# Reshaping a nanobody against an XRE family regulator

The target, an XRE family transcriptional regulator from Pseudobdellovibrionaceae: MTTARNKRPKYGLRQLEKDFGPLTFARLLESHRLAEDLTQSQLAKKLRISRQKLNDFEHGRRFPSLRMAADFAEALGEHAPTWVSVVIEEMLRREDLDFRVTLAG

The starting binder, a 124-residue nanobody: QVQLVESGGGLVQAGGSLRLSCAASRRTSPFLTMAWFRQAPGKEREFVAKIIIYNGITTYGDSVKGRFTISRDNAEYLVYLQMDSLKPEDTAVYYCAAVHGFRASNSESSYSYWGQGTQVTVSS

Computed backbone of the complex, before any changes:
């Protein structure tokens, strides 16, 4: 690592957000669905919600509770604390607060 | 599509240390989990450690906890496995693996992309 200053920083959340934009719950759901090669109907069935409700989540018309984010992650075999942290950080951004969530064990 | 290349394997004395590296072919989406697995002769492939790239959260297999450290590096899209207090039982081919998403499972079936493996041999 090197340099005039802020040489090459560690790759972390800020670099990810610079490269890909901030992560939202909508983007998290859509990215999972596309990576699994699923339609909205198929993912909605896995989550035990209607296709319309899933479409609302993916377009940002509906925002999840923290419990719902955890339940969705568990249903999909995903790390629930990380999914919850994404939702909390999105809530903070909506309030114009630039804070990070750190997961402690 | 993710291509993975491991390096850093070799021969080391018991009690010694070794650091493995895994390079991903390019920066991927923030939705990547990377892991190390190992396979000793005549044994099934065993989970060693994983890291969720997004937030740096790590998980370790029971046999290596406290001795091995998985980490990520900035800018090079590298994941490392620092192996300390090595034992002959750690002798294996070590494989880097990756999958899109923030996986909770430590099962090898959860991983989509695999490197070729690097040999680690720990002599007594």
């Amino acid at each position: 690592m090197t340099t005039a200053r802020n040489k090459r920083p560690k790759y972390g959340l800020r670099q990810l957000e610079k490269d890909f934009g901030p992560l939202t719950f909508a983007r998290l759901l859509e990215s999972h669905r596309l990576a699994e090669d699923l339609t909205q109907s198929q993912l909605a069935k896995k989550l035990r919600i209607s296709r319309q409700k899933l479409n609302d989540f993916e377009h940002g018309r509906r925002f999840p509770s923290l419990r719902m984010a955890a339940d969705f992650a568990e249903a999909l075999g995903e790390h629930a604390p990380t999914w919850v942290s994404v939702v909390i950080e999105e809530m903070l951004r909506r309030e114009d607060l630039d804070f990070r969530v750190t997961l402690a064990g | 599509q993710v291509q993975l290349v491991e390096s850093g394997g070799g021969l080391v004395q018991a009690g010694g240390s070794l650091r493995l590296s895994c390079a991903a072919s390019r920066r991927t989406s923030p939705f990547l989990t990377m892991a190390w697995f190992r396979q000793a002769p005549g044994k099934e492939r065993e989970f060693v450690a994983k890291i969720i790239i997004y937030n740096g959260i790590t998980t370790y297999g029971d046999s290596v906890k406290g001795r091995f450290t998985i980490s990520r590096d900035n800018a090079e899209y590298l994941v490392y496995l620092q192996m300390d207090s090595l034992k002959p039982e750690d002798t294996a081919v070590y494989y880097c693996a990756a999958v899109h998403g923030f996986r909770a499972s430590n099962s090898e079936s959860s991983y989509s992309y695999w490197g070729q493996g690097t040999q680690v041999t720990v002599s007594s």

The site combines helix residues of the target, including Leu16, Phe20, Leu28, Glu36 and Thr82, with loop residues such as Leu23 and the stretch from Gly77 to His79. All three of the nanobody's binding loops (CDR1, CDR2 and CDR3) reach the target, as does part of its framework. Numbering runs sequentially along each chain and follows no antibody scheme.

Every structure and outcome here is computed, and none is measured in an assay. Each variant makes one substitution in the best design so far, called the parent, and is compared with it.

## Ile57 to Trp

Q: Does Ile57 to Trp improve or worsen predicted binding?

A: It improves it. In CDR2, isoleucine touches only the target's Leu103. Tryptophan keeps that contact, extends to the target's Ala104 and Gly105, and both packs against and hydrogen-bonds to its His79. A broad ring that can donate a hydrogen bond seems to suit this surface, although the binder's Tyr54 and Asn74 give up some packing. This variant becomes the parent.

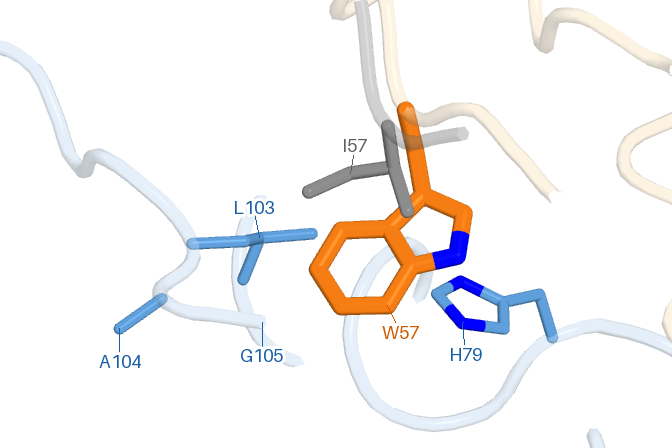
Ile57 to Trp beside target His79, Leu103, Ala104 and Gly105, with the old side chain gray, the new one orange and target residues blue. Each close-up shows one of several predicted models, with close polar atoms joined by dashes; the text counts only contacts that most of the models share.

## Asn55 to Trp

Q: Is the Asn55 to Trp variant worth pursuing for binding?

A: No, it is predicted to bind far worse. Asparagine in CDR2 hydrogen-bonds to the target's Thr82. Tryptophan trades that bond for packing on Thr82, Ser85, Glu89 and Leu103, while the binder's Trp57 loses its hydrogen bond to target His79. The added bulk may unsettle its neighbors.

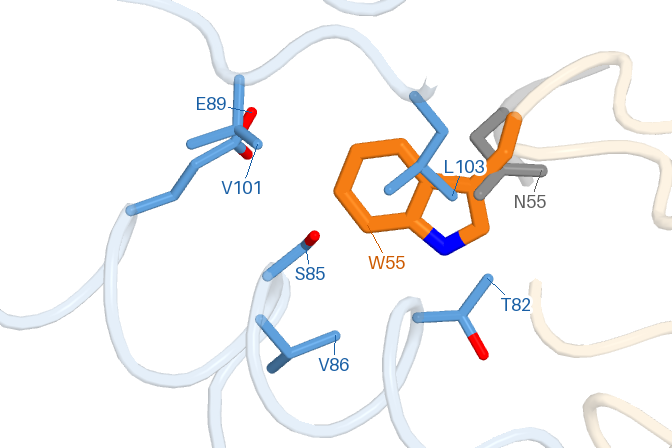
Asn55 to Trp, with target Thr82, Ser85, Glu89 and Leu103.

## Trp57 to Gly

Q: Which direction does predicted binding move with Trp57 to Gly?

A: Downward. Glycine has no side chain to replace the ring's contacts with target His79 and Leu103 through Gly105. The binder shifts, and its Asn55 and Phe102 lose hold of target Thr82 and Leu23, respectively. The ring may help position the wider interface.

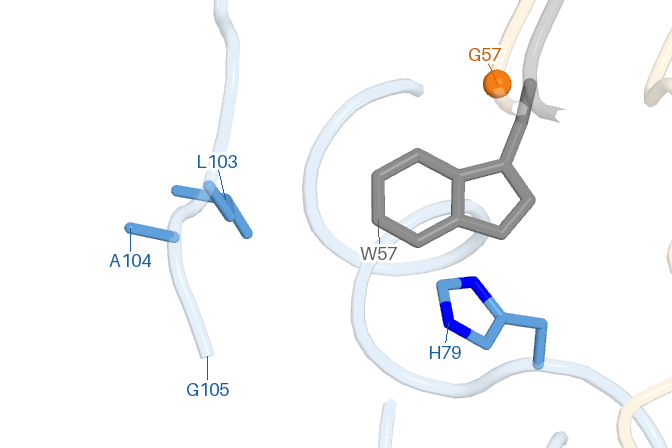
Trp57 to Gly, with target His79, Leu103, Ala104 and Gly105.

## Trp57 to Thr

Q: How does the Trp57 to Thr variant compare with the parent in predicted affinity?

A: It falls short. Threonine only grazes the target's His79, Thr82 and Leu103. Its hydroxyl can form hydrogen bonds, but the side chain is probably too short to cover the surface that tryptophan spans.

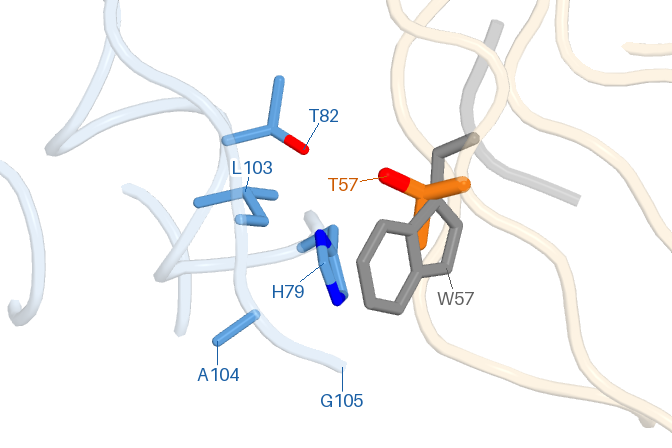
Trp57 to Thr, with target His79, Thr82 and Leu103.

## Phe102 to Tyr

Q: Does Phe102 to Tyr strengthen or weaken modelled binding?

A: It weakens it. This CDR3 phenylalanine rests against the target's Leu23, Leu28 and Thr82, while its backbone hydrogen-bonds to Glu78 and His79. Tyrosine keeps the backbone bonds but exchanges Leu23 for Trp83. Its hydroxyl gains no hydrogen bond, a likely cost in such nonpolar surroundings.

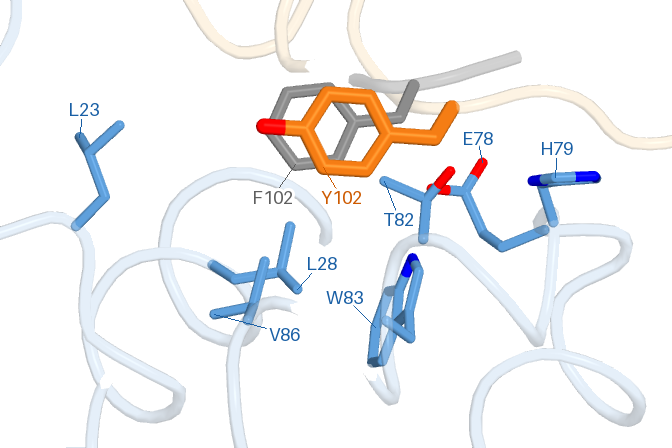
Phe102 to Tyr, with target Leu23, Leu28, Thr82 and Trp83.

## Asn55 to Val

Q: Is Asn55 to Val a substitution to pursue?

A: No, its predicted binding is worse. Valine packs on the target's Thr82 and Leu103 but cannot form asparagine's hydrogen bond, and the binder's Phe31 slips off target Arg27. Valine is close to asparagine in size, which suggests that polarity matters here as well as bulk.

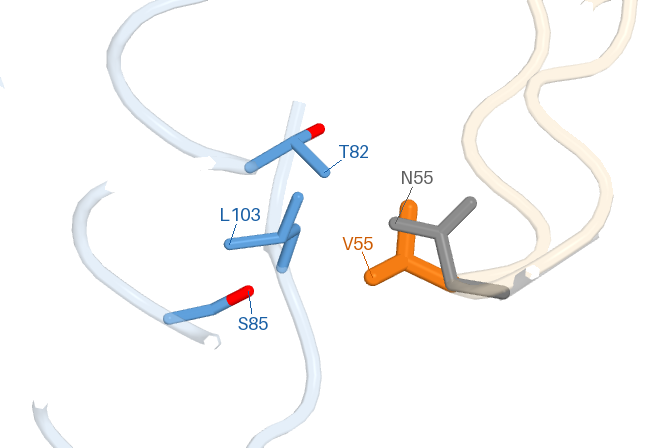
Asn55 to Val, with target Thr82, Ser85 and Leu103.

## Gly101 to Ser

Q: Which way does Gly101 to Ser move computed binding?

A: Nowhere; it stays about flat. Glycine in CDR3 just brushes the target's Glu78, and serine hydrogen-bonds to it. The binder also shifts: its His100 leaves target Ala35 and makes a backbone hydrogen bond to Ser31, while its Pro30 and Asn74 gain packing. The rearrangement may offset the new bonds, and the parent keeps glycine.

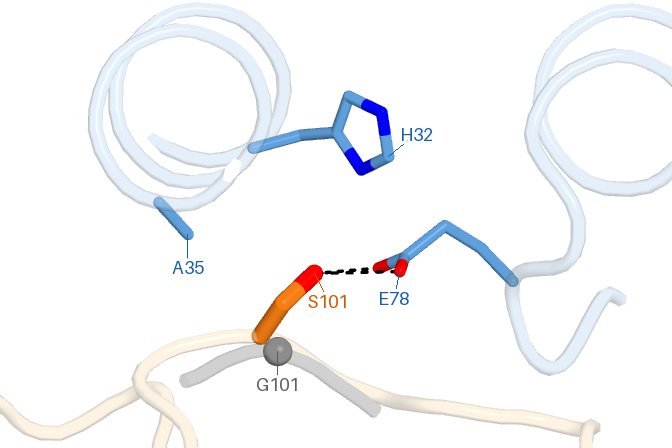
Gly101 to Ser, with target His32, Ala35 and Glu78.

## Arg103 to Phe

Q: How does Arg103 to Phe measure up to the parent in expected affinity?

A: It falls far short. This CDR3 arginine forms salt bridges with the target's Glu36 and Glu78, which an uncharged ring cannot do. The variant has no reliable predicted placement, so its contacts are unknown, but the lost charge pairing is a plausible cause.

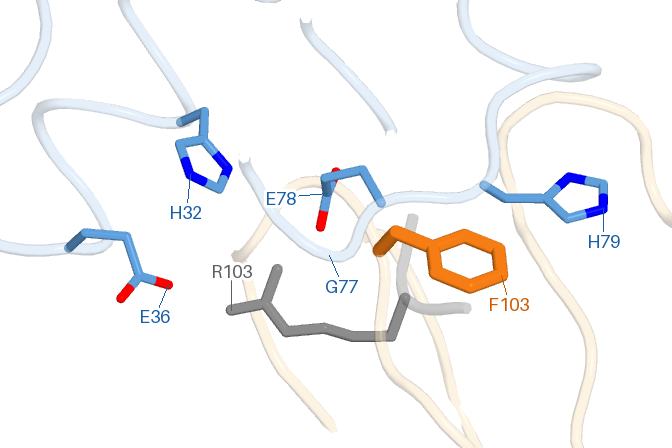
Arg103 to Phe, laid onto the parent's pose, with target Glu36 and Glu78.

## Phe102 to Arg

Q: Does Phe102 to Arg help or hurt predicted binding?

A: It hurts it greatly. Again, the binder cannot be placed with confidence. Phenylalanine sits against the target's Leu23 and Leu28, and burying a charge among leucines would probably be costly.

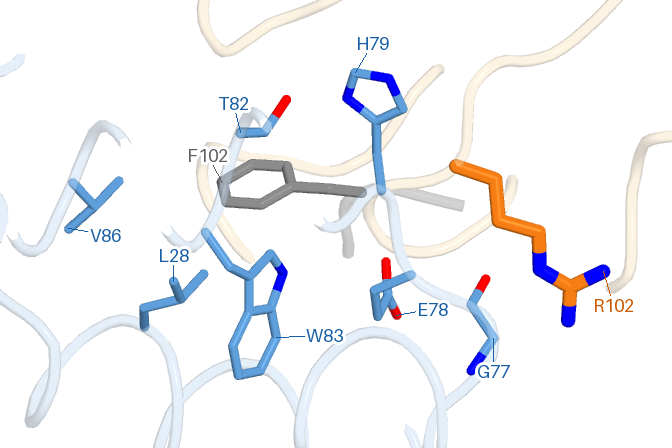
Phe102 to Arg, with target Leu28, Thr82 and Trp83.

## Phe31 to Leu

Q: Is the Phe31 to Leu variant worth pursuing?

A: Yes, it is predicted to bind better. In CDR1, phenylalanine contacts the target's Leu23, Arg27, Leu28 and Ser31, whereas leucine keeps only Leu23. Meanwhile, the binder's His100 gains a hydrogen bond to target Ser31, perhaps because the smaller side chain leaves it room. Leu31 joins Trp57 in the parent.

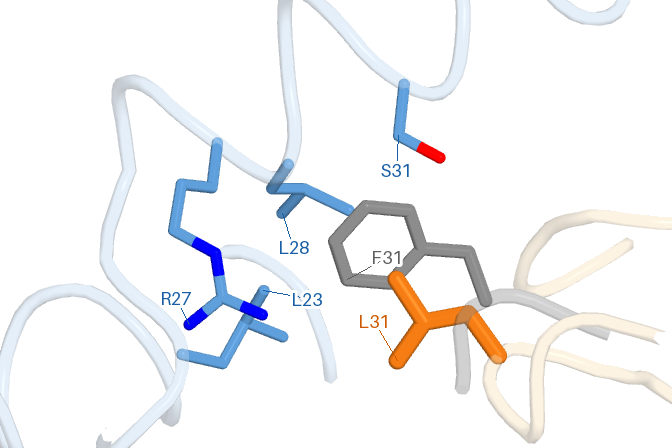
Phe31 to Leu, with target Leu23, Arg27, Leu28 and Ser31.

## Arg26 to Asn

Q: Where does predicted binding go with Arg26 to Asn?

A: It stays roughly level. Neither side chain makes a lasting contact with the target from this CDR1 position, which probably explains why removing the charge matters so little. The parent keeps arginine.

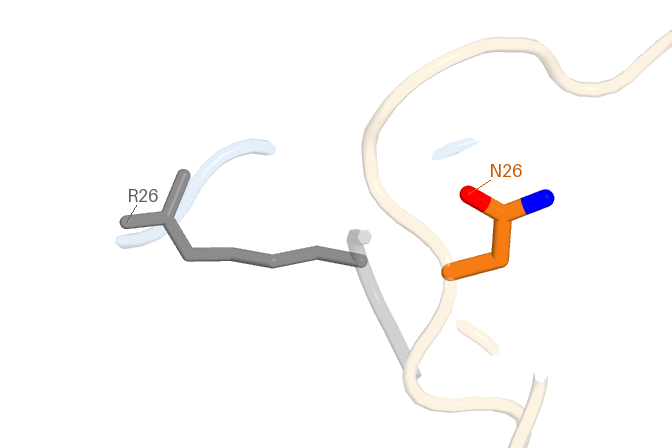
Arg26 to Asn, with the old binder laid onto the new pose and no target residue near enough to draw.

## Tyr54 to Trp

Q: How does the Tyr54 to Trp variant compare in modelled affinity?

A: It closely matches the parent. Both CDR2 rings pack on the target's Leu23 and Val86. Tryptophan gives up Leu13 and picks up Thr82 and Glu89, while the binder's Leu31 reaches target Phe20. This looks like an even trade, and tyrosine stays.

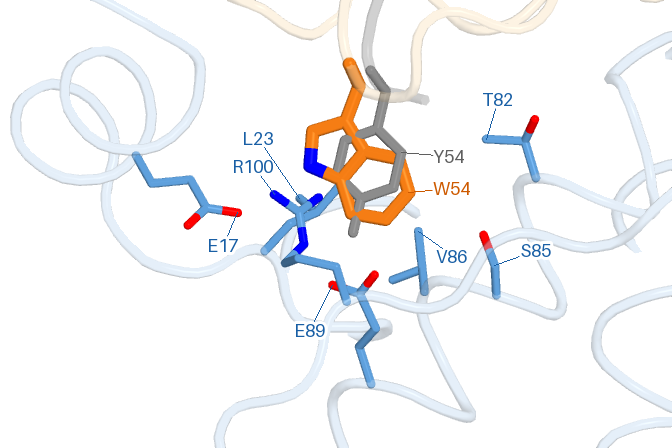
Tyr54 to Trp, with target Leu23, Thr82, Val86 and Glu89.

## Ile52 to Ser

Q: Does Ile52 to Ser improve or worsen computed binding?

A: It worsens it sharply. Isoleucine in CDR2 leans on the target's His79, while the small, polar serine finds no stable contact. The binder shifts, parting its Leu31 from target Leu23 and breaking the bond between its His100 and target Ser31. Nonpolar bulk here appears to brace the other loops.

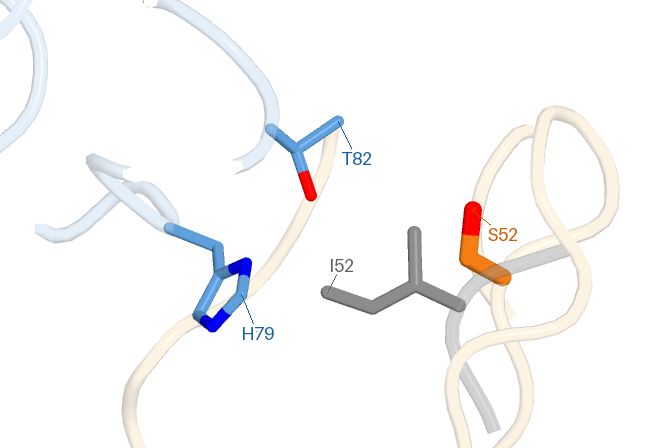
Ile52 to Ser, with target His79 and Thr82.

## Asn55 to Arg

Q: Is Asn55 to Arg worth taking forward?

A: No, it is expected to bind worse. Arginine gains a salt bridge with the target's Glu89, but loses the Thr82 hydrogen bond and presses against the target's Arg100, another positive charge. Repulsion may contribute, though the missing bond is what all the replacements at this position share.

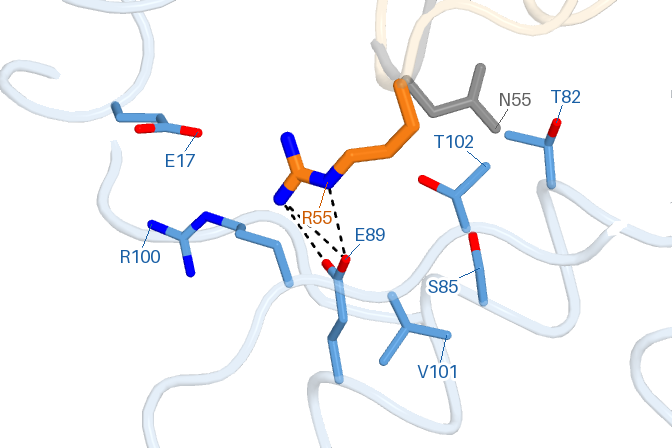
Asn55 to Arg, with target Thr82, Glu89 and Arg100.

## Trp57 to Gly alongside Leu31

Q: Which direction does predicted binding move with Trp57 to Gly, now that the parent carries Leu31?

A: Steeply downward. In this parent, tryptophan packs on the target's His79, Pro81 and Leu103 through Gly105, and glycine holds none of them. The ring has no hydrogen bond to His79 here, so its packing seems valuable in its own right.

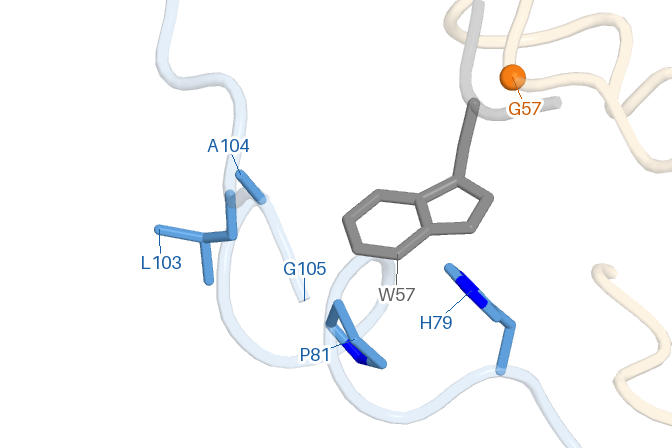
Trp57 to Gly, with target His79, Pro81, Leu103, Ala104 and Gly105.

## Ile52 to Phe

Q: How does the Ile52 to Phe variant stand against the parent in predicted affinity?

A: It outperforms it. Both side chains pack on the target's His79, and the binder's Tyr54 loses touch with target Val86, so the contacts alone do not explain the gain. A flat ring may simply fit the histidine better. Phe52 is carried forward with Leu31 and Trp57.

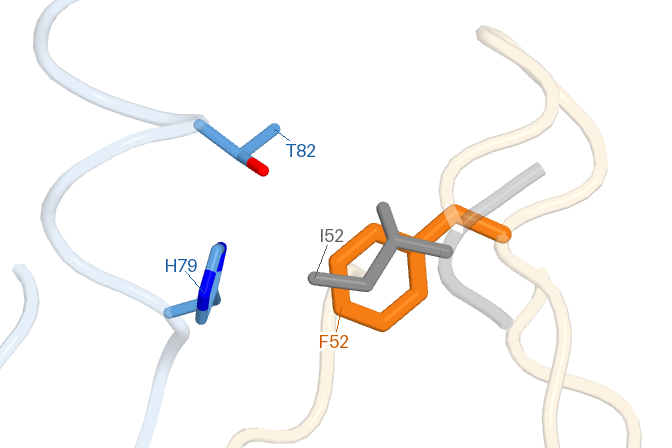
Ile52 to Phe, with target His79 and Thr82.

## Ala104 to Leu

Q: Does Ala104 to Leu in the binder raise or lower predicted affinity?

A: It lowers it by a wide margin. This CDR3 alanine packs on the target's Glu78 and shares a backbone hydrogen bond with Gly77. Leucine keeps the bond but loses the packing, and the binder shifts. Its Leu31 leaves target Leu23, although its Tyr54 gains contacts with target Val86 and Glu89. Leucine is probably too bulky to sit so close to the target's loop.

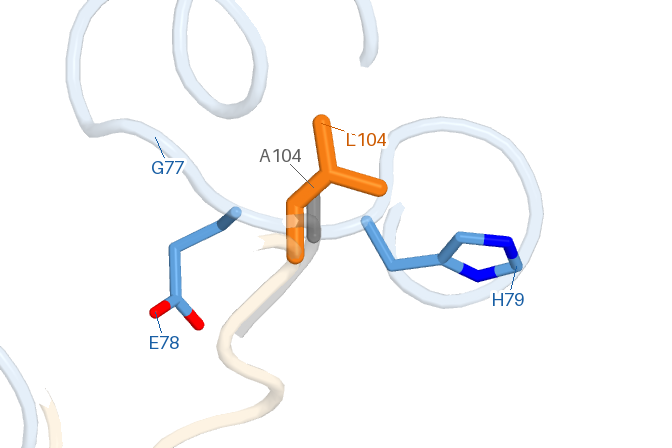
Binder Ala104 to Leu, with target Gly77, Glu78 and His79.

## Phe102 to Ile

Q: Does the Phe102 to Ile variant merit pursuing?

A: No, it binds worse in the model. Isoleucine preserves the backbone bonds to the target's Glu78 and His79 and the packing on Thr82, but no longer reaches Leu23 or Leu28. The binder's Tyr54 gains contacts with target Val86 and Glu89, apparently without compensating. Being nonpolar seems insufficient without the ring's reach.

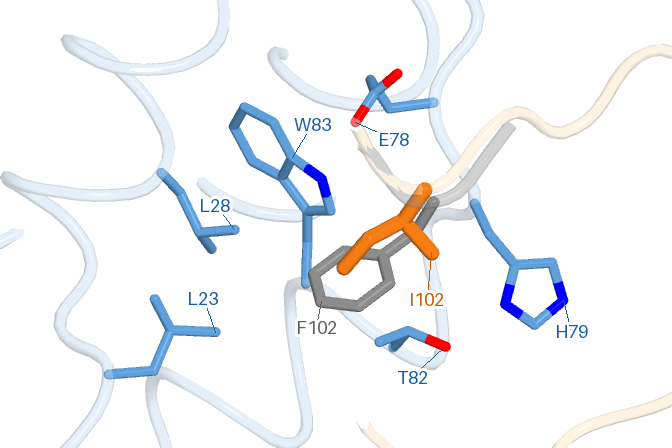
Phe102 to Ile, with target Leu23, Leu28 and Thr82.

## The resulting design

The best design combines Phe31 to Leu, Ile52 to Phe and Ile57 to Trp. It is predicted to bind far better than the starting nanobody, with a confidently modelled interface.

Its sequence: QVQLVESGGGLVQAGGSLRLSCAASRRTSPLLTMAWFRQAPGKEREFVAKIFIYNGWTTYGDSVKGRFTISRDNAEYLVYLQMDSLKPEDTAVYYCAAVHGFRASNSESSYSYWGQGTQVTVSS

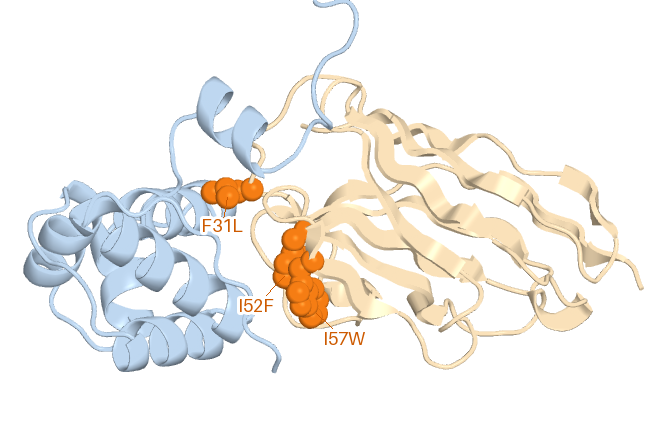
The final complex, with the target pale blue, the binder pale orange and the side chains that differ from the start shown as orange spheres.

## What this target wants

The predictions favor a CDR3 that lies close along the target's Gly77 to His79 and hydrogen-bonds to it through the backbone. Binder position 102 does best with phenylalanine reaching target Leu23 and Leu28, position 103 with arginine pairing with Glu36 and Glu78, and position 104 with a small alanine.

In CDR2, they favor aromatic rings against target His79: phenylalanine at 52 and tryptophan at 57. Position 54 accepts tyrosine or tryptophan. Asparagine beats every alternative tried at 55, although its hydrogen bond to target Thr82 is not a steady feature of the final model. In CDR1, leucine is preferred to phenylalanine at 31, where it meets target Leu23 while the binder's Pro30 rests on target Leu16 and Phe20.

The predictions argue against small side chains at binder positions 52 and 57, extra bulk at 55 or 104, a hydroxyl or charge at 102, and giving up the arginine at 103. They also caution against chasing contacts for their own sake: Trp55 touches more of the target and fares far worse, while Leu31 touches less and fares better.